Substitutions in a nanobody designed against a thioredoxin family protein

Target, a thioredoxin family protein from Pseudomonadota (possibly a single domain of it): MKCTLYGRLCNKCEMLEDHLSQAATALDIDYELERITETIDILTAGIMHTPALLIDDEIVVEGKVASFSELKKLLMSSQHR

Starting binder, a 117-residue nanobody (VHH): QVQLQESGGGLVQAGGSLRLSCKASGIIVSIAVMTWYRQAPGKERELVALINQAAYPFTVDSVKGRFTISRDNVQNTVYLEMNNLKPEDTAVYYCNAKYRGKTEQYWGQGTQVTVSS

The predicted pose of the binder on its target:
Amino acid sequence: MKCTLYGRLCNKCEMLEDHLSQAATALDIDYELERITETIDILTAGIMHTPALLIDDEIVVEGKVASFSELKKLLMSSQHR
Amino acid sequence: QVQLQESGGGLVQAGGSLRLSCKASGIIVSIAVMTWYRQAPGKERELVALINQAAYPFTVDSVKGRFTISRDNVQNTVYLEMNNLKPEDTAVYYCNAKYRGKTEQYWGQGTQVTVSS
């Protein structure tokens, strides 16, 4: 499972990453995380609001810190795709 | 099949203007990130301008105030209006298209812009 997190290093981005890690651990899911912080890369990806999380190249979170519960649901949905 | 066709390049004197067009088929410009790149001889390809799915334009500092990106959703075409051209703007200009969040992107063949002093 490939995850990409767009956004500069900030509290919201770190919280989202932490929630993702906790949710993946709770579901016993292995994933790879790439952090993208450069403005040009964020723009060319079509990201309008950070933080943004992609799971397997699909935008699942944009412009908010998704909760642990929300991320568990999103991870489970991606496994069934 | 996705196709991007650039046109509008040519030879122009410094201080002149050109308008590049990128006509797209197989991809919808109004919901894509449309980007203009350029590549001068012996240099790496560089981003010049983009317009995203929300019609939000962006231009790099080196062309800010001189270049304007726009699109026509009915004609499925993106434009780069280039004013006050300088010899350093000489390059092949490429249109690029990509749907948001996707890794796959598409390139045109490029159009030569040559600015003489």

The site spanned a helical stretch of the target (Ile40, Leu43, Thr44 and Ala45), the loop that followed it (Gly46 and Met48), and a nearby strand (Glu58, Ile59 and Glu62). Residues were numbered sequentially along each chain, not by an antibody scheme. All structures and binding effects were computed rather than measured.

In the starting complex, binder Val33 in CDR1, Leu47 in the framework, and Leu50 and Phe58 in CDR2 covered the target helix, while Gln53 and Ala54 of CDR2 met the loop. Binder Arg100, Gly101 and Lys102 in CDR3 supplied backbone hydrogen bonds and salt bridges. Each mutant was made from, and compared with, the running best, which was initially the starting design.

1. With Lys98Leu and Arg100Met in the binder's CDR3, predicted affinity decreased sharply relative to the running best. Lys98 had only grazed target Thr44 and Ala45, but Arg100 had hydrogen-bonded to the backbone of target Gly46, packed against Gly46 and Ile59, and formed a salt bridge with Glu62. The mutant could not be placed on the target with confidence. Methionine lacks the charge and hydrogen-bond donors of arginine, which offered a plausible explanation, although the two substitutions were not separated.

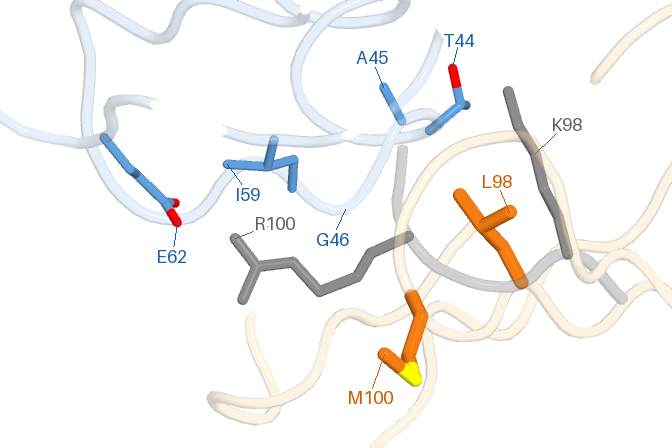
Binder Arg100Met and Lys98Leu near target Thr44, Ala45, Gly46, Ile59 and Glu62, with old side chains in gray, new ones in orange and target residues in blue. These views use one predicted model apiece and draw its polar contacts as dashes; some don't hold up in repeat predictions, and the text doesn't count them.

2. Predicted binding by the Val33Met mutant trailed that of the running best by a wide margin. Binder Val33, in CDR1, had rested against target Thr44, and no reliable complex was obtained with methionine in its place. Both side chains are nonpolar, so the loss suggested a limit on length or shape beside the helix.

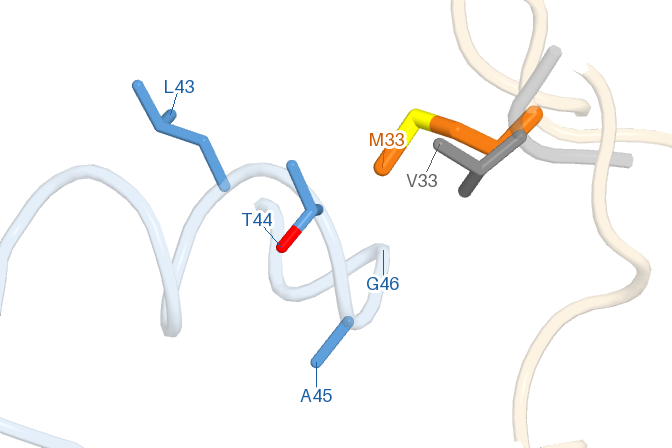
Binder Val33Met beside target Leu43, Thr44, Ala45 and Gly46.

3. The Val33Tyr and Gly101Tyr substitutions severely compromised modelled affinity for the target. The contact of binder Val33 with target Thr44 and the backbone-to-backbone hydrogen bond between binder Gly101 and target Ala45 gave way to an uncertain binding mode. Glycine lets a loop approach its partner closely, and a large aromatic ring at either position could have obstructed the fit.

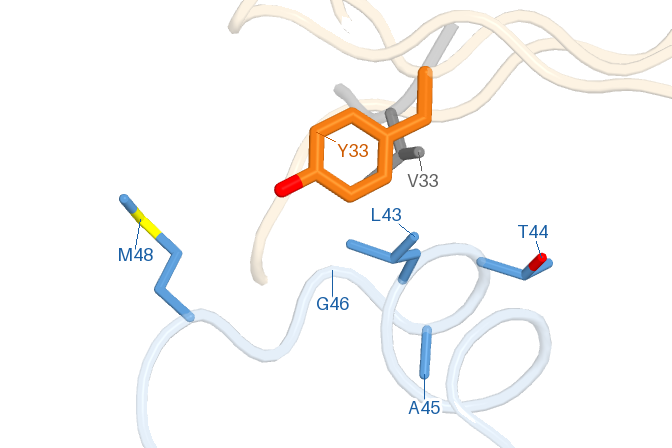
Binder Val33Tyr with target residues Leu43 to Gly46 and Met48.

4. Computed affinity following Ala54Asp and Phe58Val turned out essentially unchanged, and the running best was retained. In CDR2, Ala54 had packed against target Met48, and Phe58 against target Ile40 and Leu43. Asp54 only brushed Met48, and the smaller Val58 kept just a marginal contact with Leu43. The contacts did not explain why this thinner packing carried no evident cost.

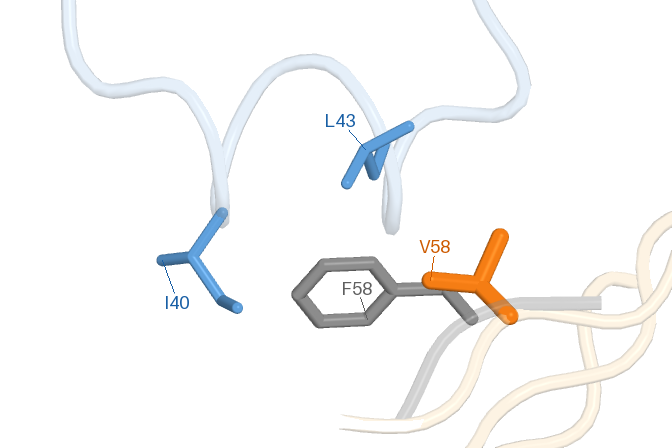
Binder Phe58Val opposite target Ile40 and Leu43.

5. Arg100Lys with Thr103Ser was predicted to be an affinity-reducing change. Binder Lys100 preserved the packing against target Gly46 and Ile59 and the salt bridge with Glu62, but lacked the hydrogen bond to the Gly46 backbone. Binder Ser103 lost the faint contact that threonine had made with target Asp57. The broad guanidinium group of arginine can engage a carboxylate and a backbone carbonyl at once more easily than lysine can, which may have mattered, but a contribution from Ser103 could not be excluded.

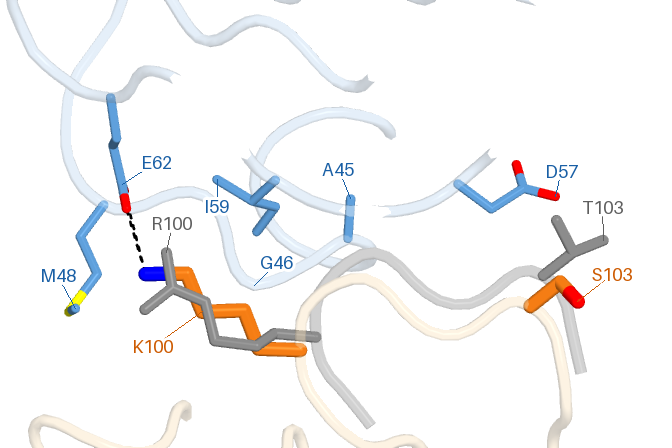
Binder Arg100Lys and Thr103Ser near target Gly46, Asp57, Ile59 and Glu62.

6. When the binder carried Val33Leu, its complex with the target was expected to form less readily. Valine had packed against target Thr44, whereas leucine left the binder without a well-defined position. The predicted penalty was smaller than for methionine, but it again suggested that a longer nonpolar side chain fitted poorly here.

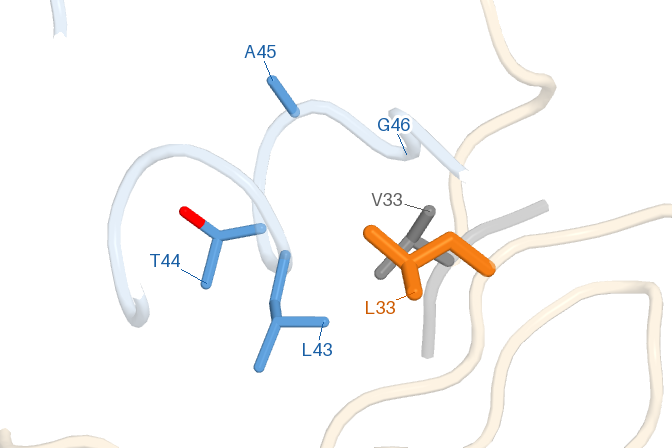
Binder Val33Leu alongside target Leu43, Thr44, Ala45 and Gly46.

7. With Ile31Thr in the binder's CDR1, predicted affinity roughly matched that of the running best, and the substitution was not kept. Neither residue made a persistent contact with the target, which probably explained why a change in polarity mattered so little.

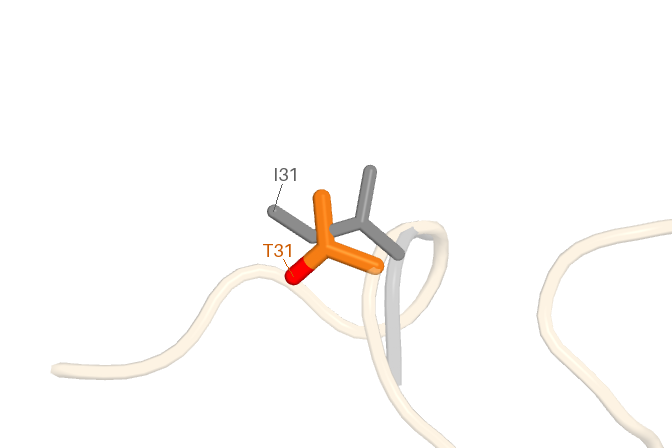
Binder Ile31Thr, with no target residue close enough to be drawn.

8. Modelled binding by the Val33Ile and Arg100Leu mutant fell far behind that of the running best. No dependable arrangement of the two chains emerged. Isoleucine added bulk where binder Val33 had met target Thr44, and leucine could reproduce neither the hydrogen bond of Arg100 to target Gly46 nor its salt bridge with Glu62. Either substitution, or both, could have been responsible.

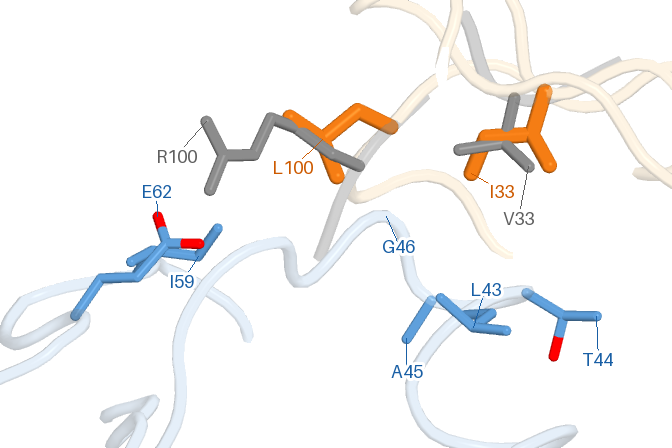
Binder Arg100Leu and Val33Ile near target Leu43, Thr44, Gly46, Ile59 and Glu62.

9. The Phe58Leu substitution compromised predicted affinity for the target. Binder Leu58 still packed against target Leu43 but no longer reached Ile40, as the phenyl ring had. Reduced coverage of the helix was a possible cause. However, the still smaller valine had been tolerated alongside Ala54Asp in mutant 4, so side-chain size alone did not account for both results.

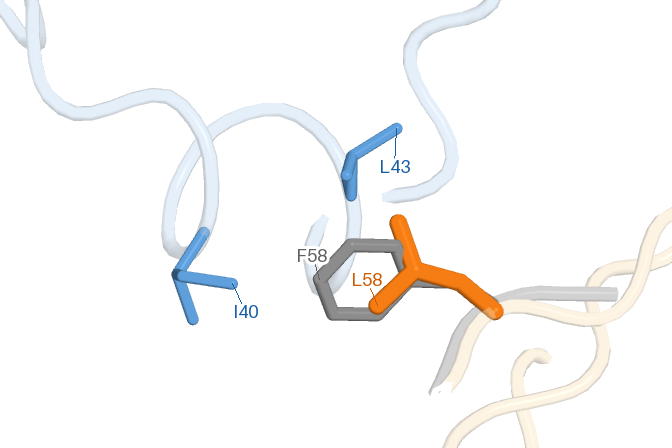
Binder Phe58Leu facing target Ile40 and Leu43.

10. Computed affinity following Lys98Arg turned out higher, and this mutant became the running best. Where binder Lys98 had barely reached target Thr44 and Ala45, Arg98 packed against both. The positive charge was conserved and no salt bridge appeared at this position, so the gain probably came from the longer side chain and its flat end making fuller contact with the helix.

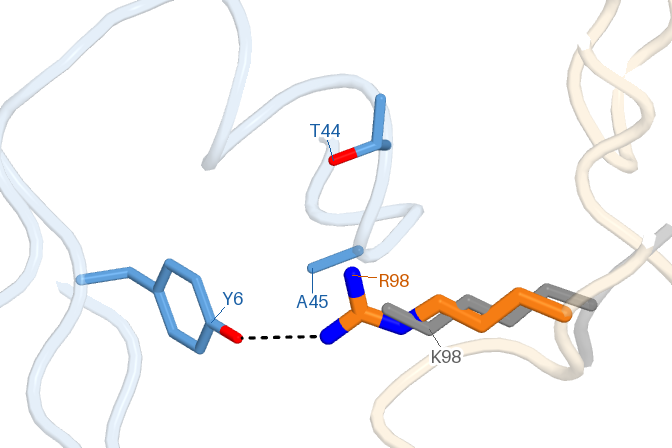
Binder Lys98Arg with target Tyr6, Thr44 and Ala45.

11. For the binder, now carrying Arg98, Asn52Trp was an affinity-reducing change in the model. Asn52, in CDR2, had only skimmed target Met48, while tryptophan packed against both Gly46 and Met48, and binder Leu47 picked up contact with target Ile40. However, binder Gln53 lost its hydrogen bond to the Gly46 backbone, and binder Phe58 lost contact with Ile40. The bulky indole appeared to gain local packing by displacing more useful interactions.

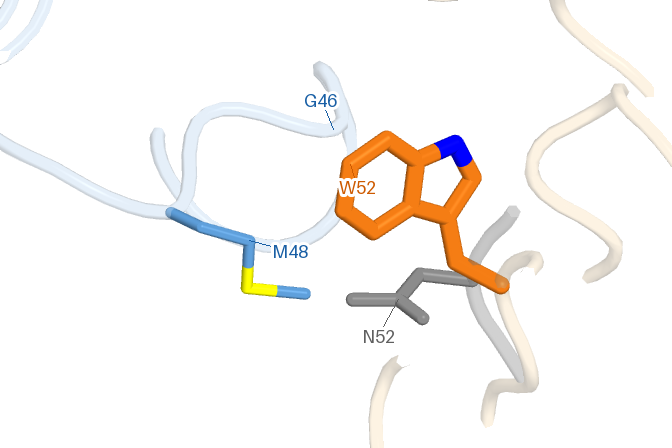
Binder Asn52Trp next to target Gly46 and Met48.

12. With Lys102Ser in the binder, the complex was predicted to form less readily. In the running best, Lys102 of CDR3 formed a salt bridge with target Glu58 and a hydrogen bond to the backbone of target Asp57. Serine made no lasting contact, suggesting that this acidic edge called for a side chain with both reach and positive charge.

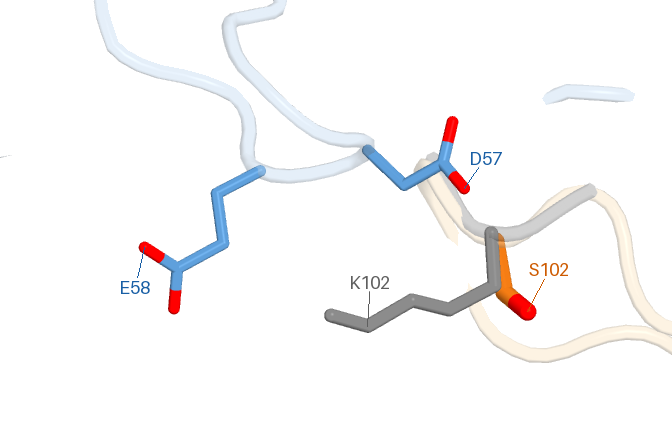
Binder Lys102Ser near target Asp57 and Glu58.

13. With Leu50Ile and Arg100Asn on the binder, expected affinity decreased greatly relative to the running best. Leu50 had packed against target Leu43 and Thr44, and Arg100 had engaged target Gly46, Ile59 and Glu62, but the mutant's placement was too uncertain to assign contacts. Asparagine is polar yet short and uncharged, and isoleucine branches closer to the backbone than leucine, so either could have disturbed the interface.

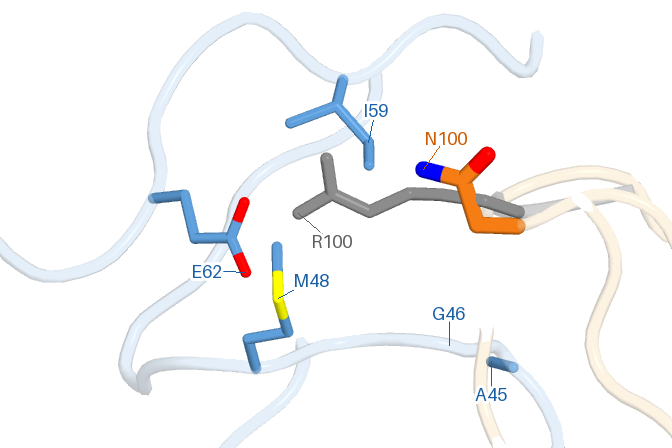
Binder Arg100Asn with target Ala45, Gly46, Met48, Ile59 and Glu62.

14. Predicted binding by the Ala32Val and Thr103Arg mutant surpassed that of the running best, and both substitutions were carried forward. Binder Thr103 had lightly touched target Lys2 and Asp57. Arg103 formed salt bridges with target Glu34 and Asp57 and a hydrogen bond to target Thr4, despite lying near the like charge of Lys2. Binder Leu47 also came into contact with target Ile40. Position 32, in CDR1, made no steady contact before or after. The new polar interactions were the likelier source of the gain, but an indirect effect of Val32 remained possible.

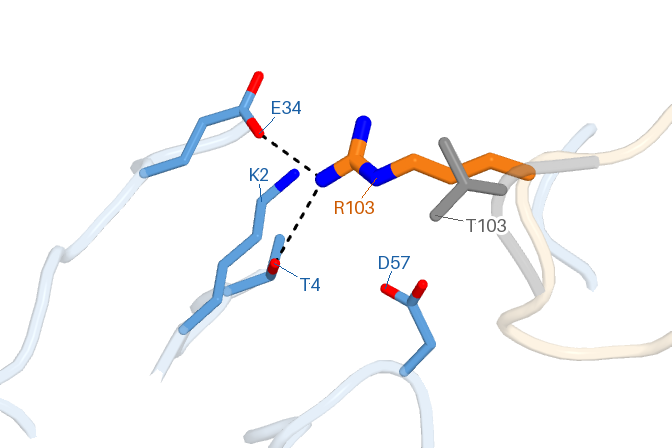
Binder Thr103Arg among target Lys2, Thr4, Glu34 and Asp57.

15. The Val33Thr and Arg98Trp substitutions heavily compromised computed affinity for the target. Binder Val33 had packed against target Thr44, and Arg98 against Thr44 and Ala45, and the mutant yielded no credible binding geometry. Threonine resembles valine in shape but introduces a hydroxyl, while tryptophan is far wider and more rigid than arginine. Altered polarity or crowding at the helix could each have contributed.

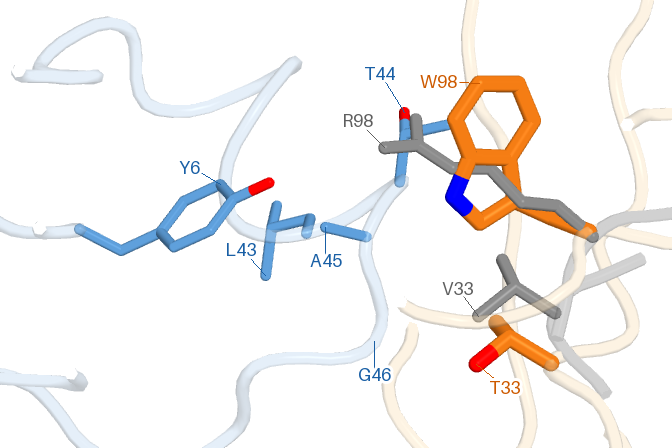
Binder Val33Thr and Arg98Trp near target Tyr6, Leu43, Thr44, Ala45 and Gly46.

16. Predicted affinity following Arg98Ser and Arg103Lys turned out lower. Binder Ser98 hydrogen-bonded to the backbone of target Thr44 but gave up the packing against Thr44 and Ala45. Binder Lys103 kept the salt bridge with target Glu34 and remained close to target Lys2, while losing the interactions with Thr4 and Asp57. The contact between binder Leu47 and target Ile40 also disappeared. The pattern suggested that arginine's shape mattered as well as its charge, though the loss could not be divided between the two positions.

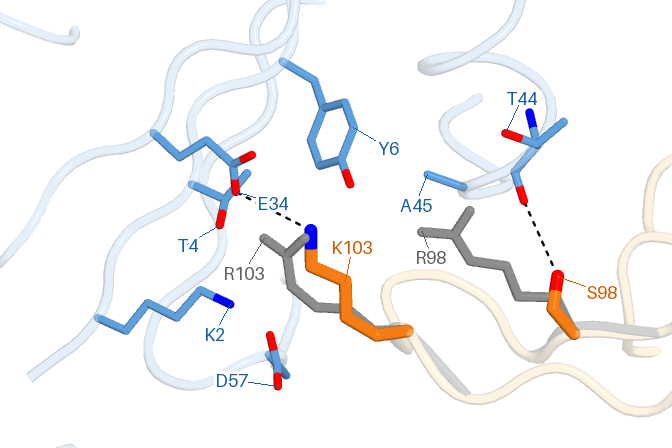
Binder Arg103Lys and Arg98Ser with target Lys2, Thr4, Glu34, Thr44, Ala45 and Asp57.

The best design overall was mutant 14, which differed from the start by Ala32Val, Lys98Arg and Thr103Arg. It was predicted to bind far better than the starting design, with moderate confidence in the modelled interface.

Final binder: QVQLQESGGGLVQAGGSLRLSCKASGIIVSIVVMTWYRQAPGKERELVALINQAAYPFTVDSVKGRFTISRDNVQNTVYLEMNNLKPEDTAVYYCNARYRGKREQYWGQGTQVTVSS

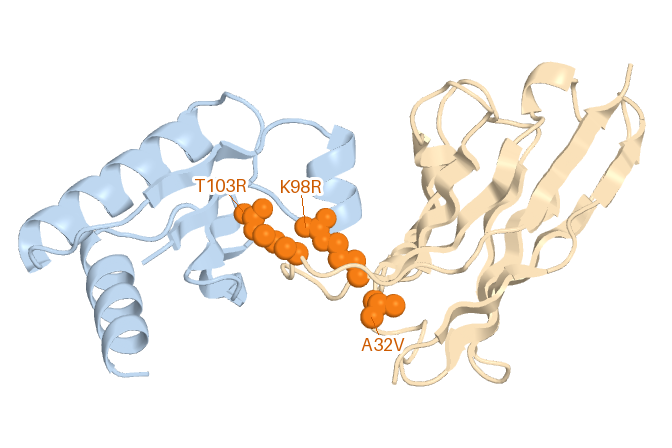
The whole final complex, with the target in pale blue, the binder in pale orange and the side chains that differ from the start as orange spheres.

On the target helix, the predictions favored closely fitted packing. Binder Val33 met Thr44, Leu50 covered Leu43 and Thr44, and Leu47 and Phe58 reached Ile40, with Phe58 also on Leu43. Longer nonpolar side chains at position 33 were disfavored, and every mutant that replaced this valine fared worse. Phenylalanine was preferred to leucine at position 58, although the ring was not always required. Arginine at position 98 packed against target Thr44 and Ala45 and was favored over lysine.

At the end of the helix and the adjoining loop, the favored design hydrogen-bonded to the target backbone, through binder Gly101 to Ala45 and through Gln53 and Arg100 to Gly46. Toward the target's acidic residues, the predictions favored long, positively charged CDR3 side chains: Arg100 for Glu62, Lys102 for Glu58, and Arg103 for Glu34 and Asp57. The evidence was direct for Lys102 and came from paired substitutions for Arg100 and Arg103. The changes to avoid were those that crowded the helix, stripped charge or reach from these CDR3 residues, or added bulk at the expense of existing interactions, as tryptophan did at position 52.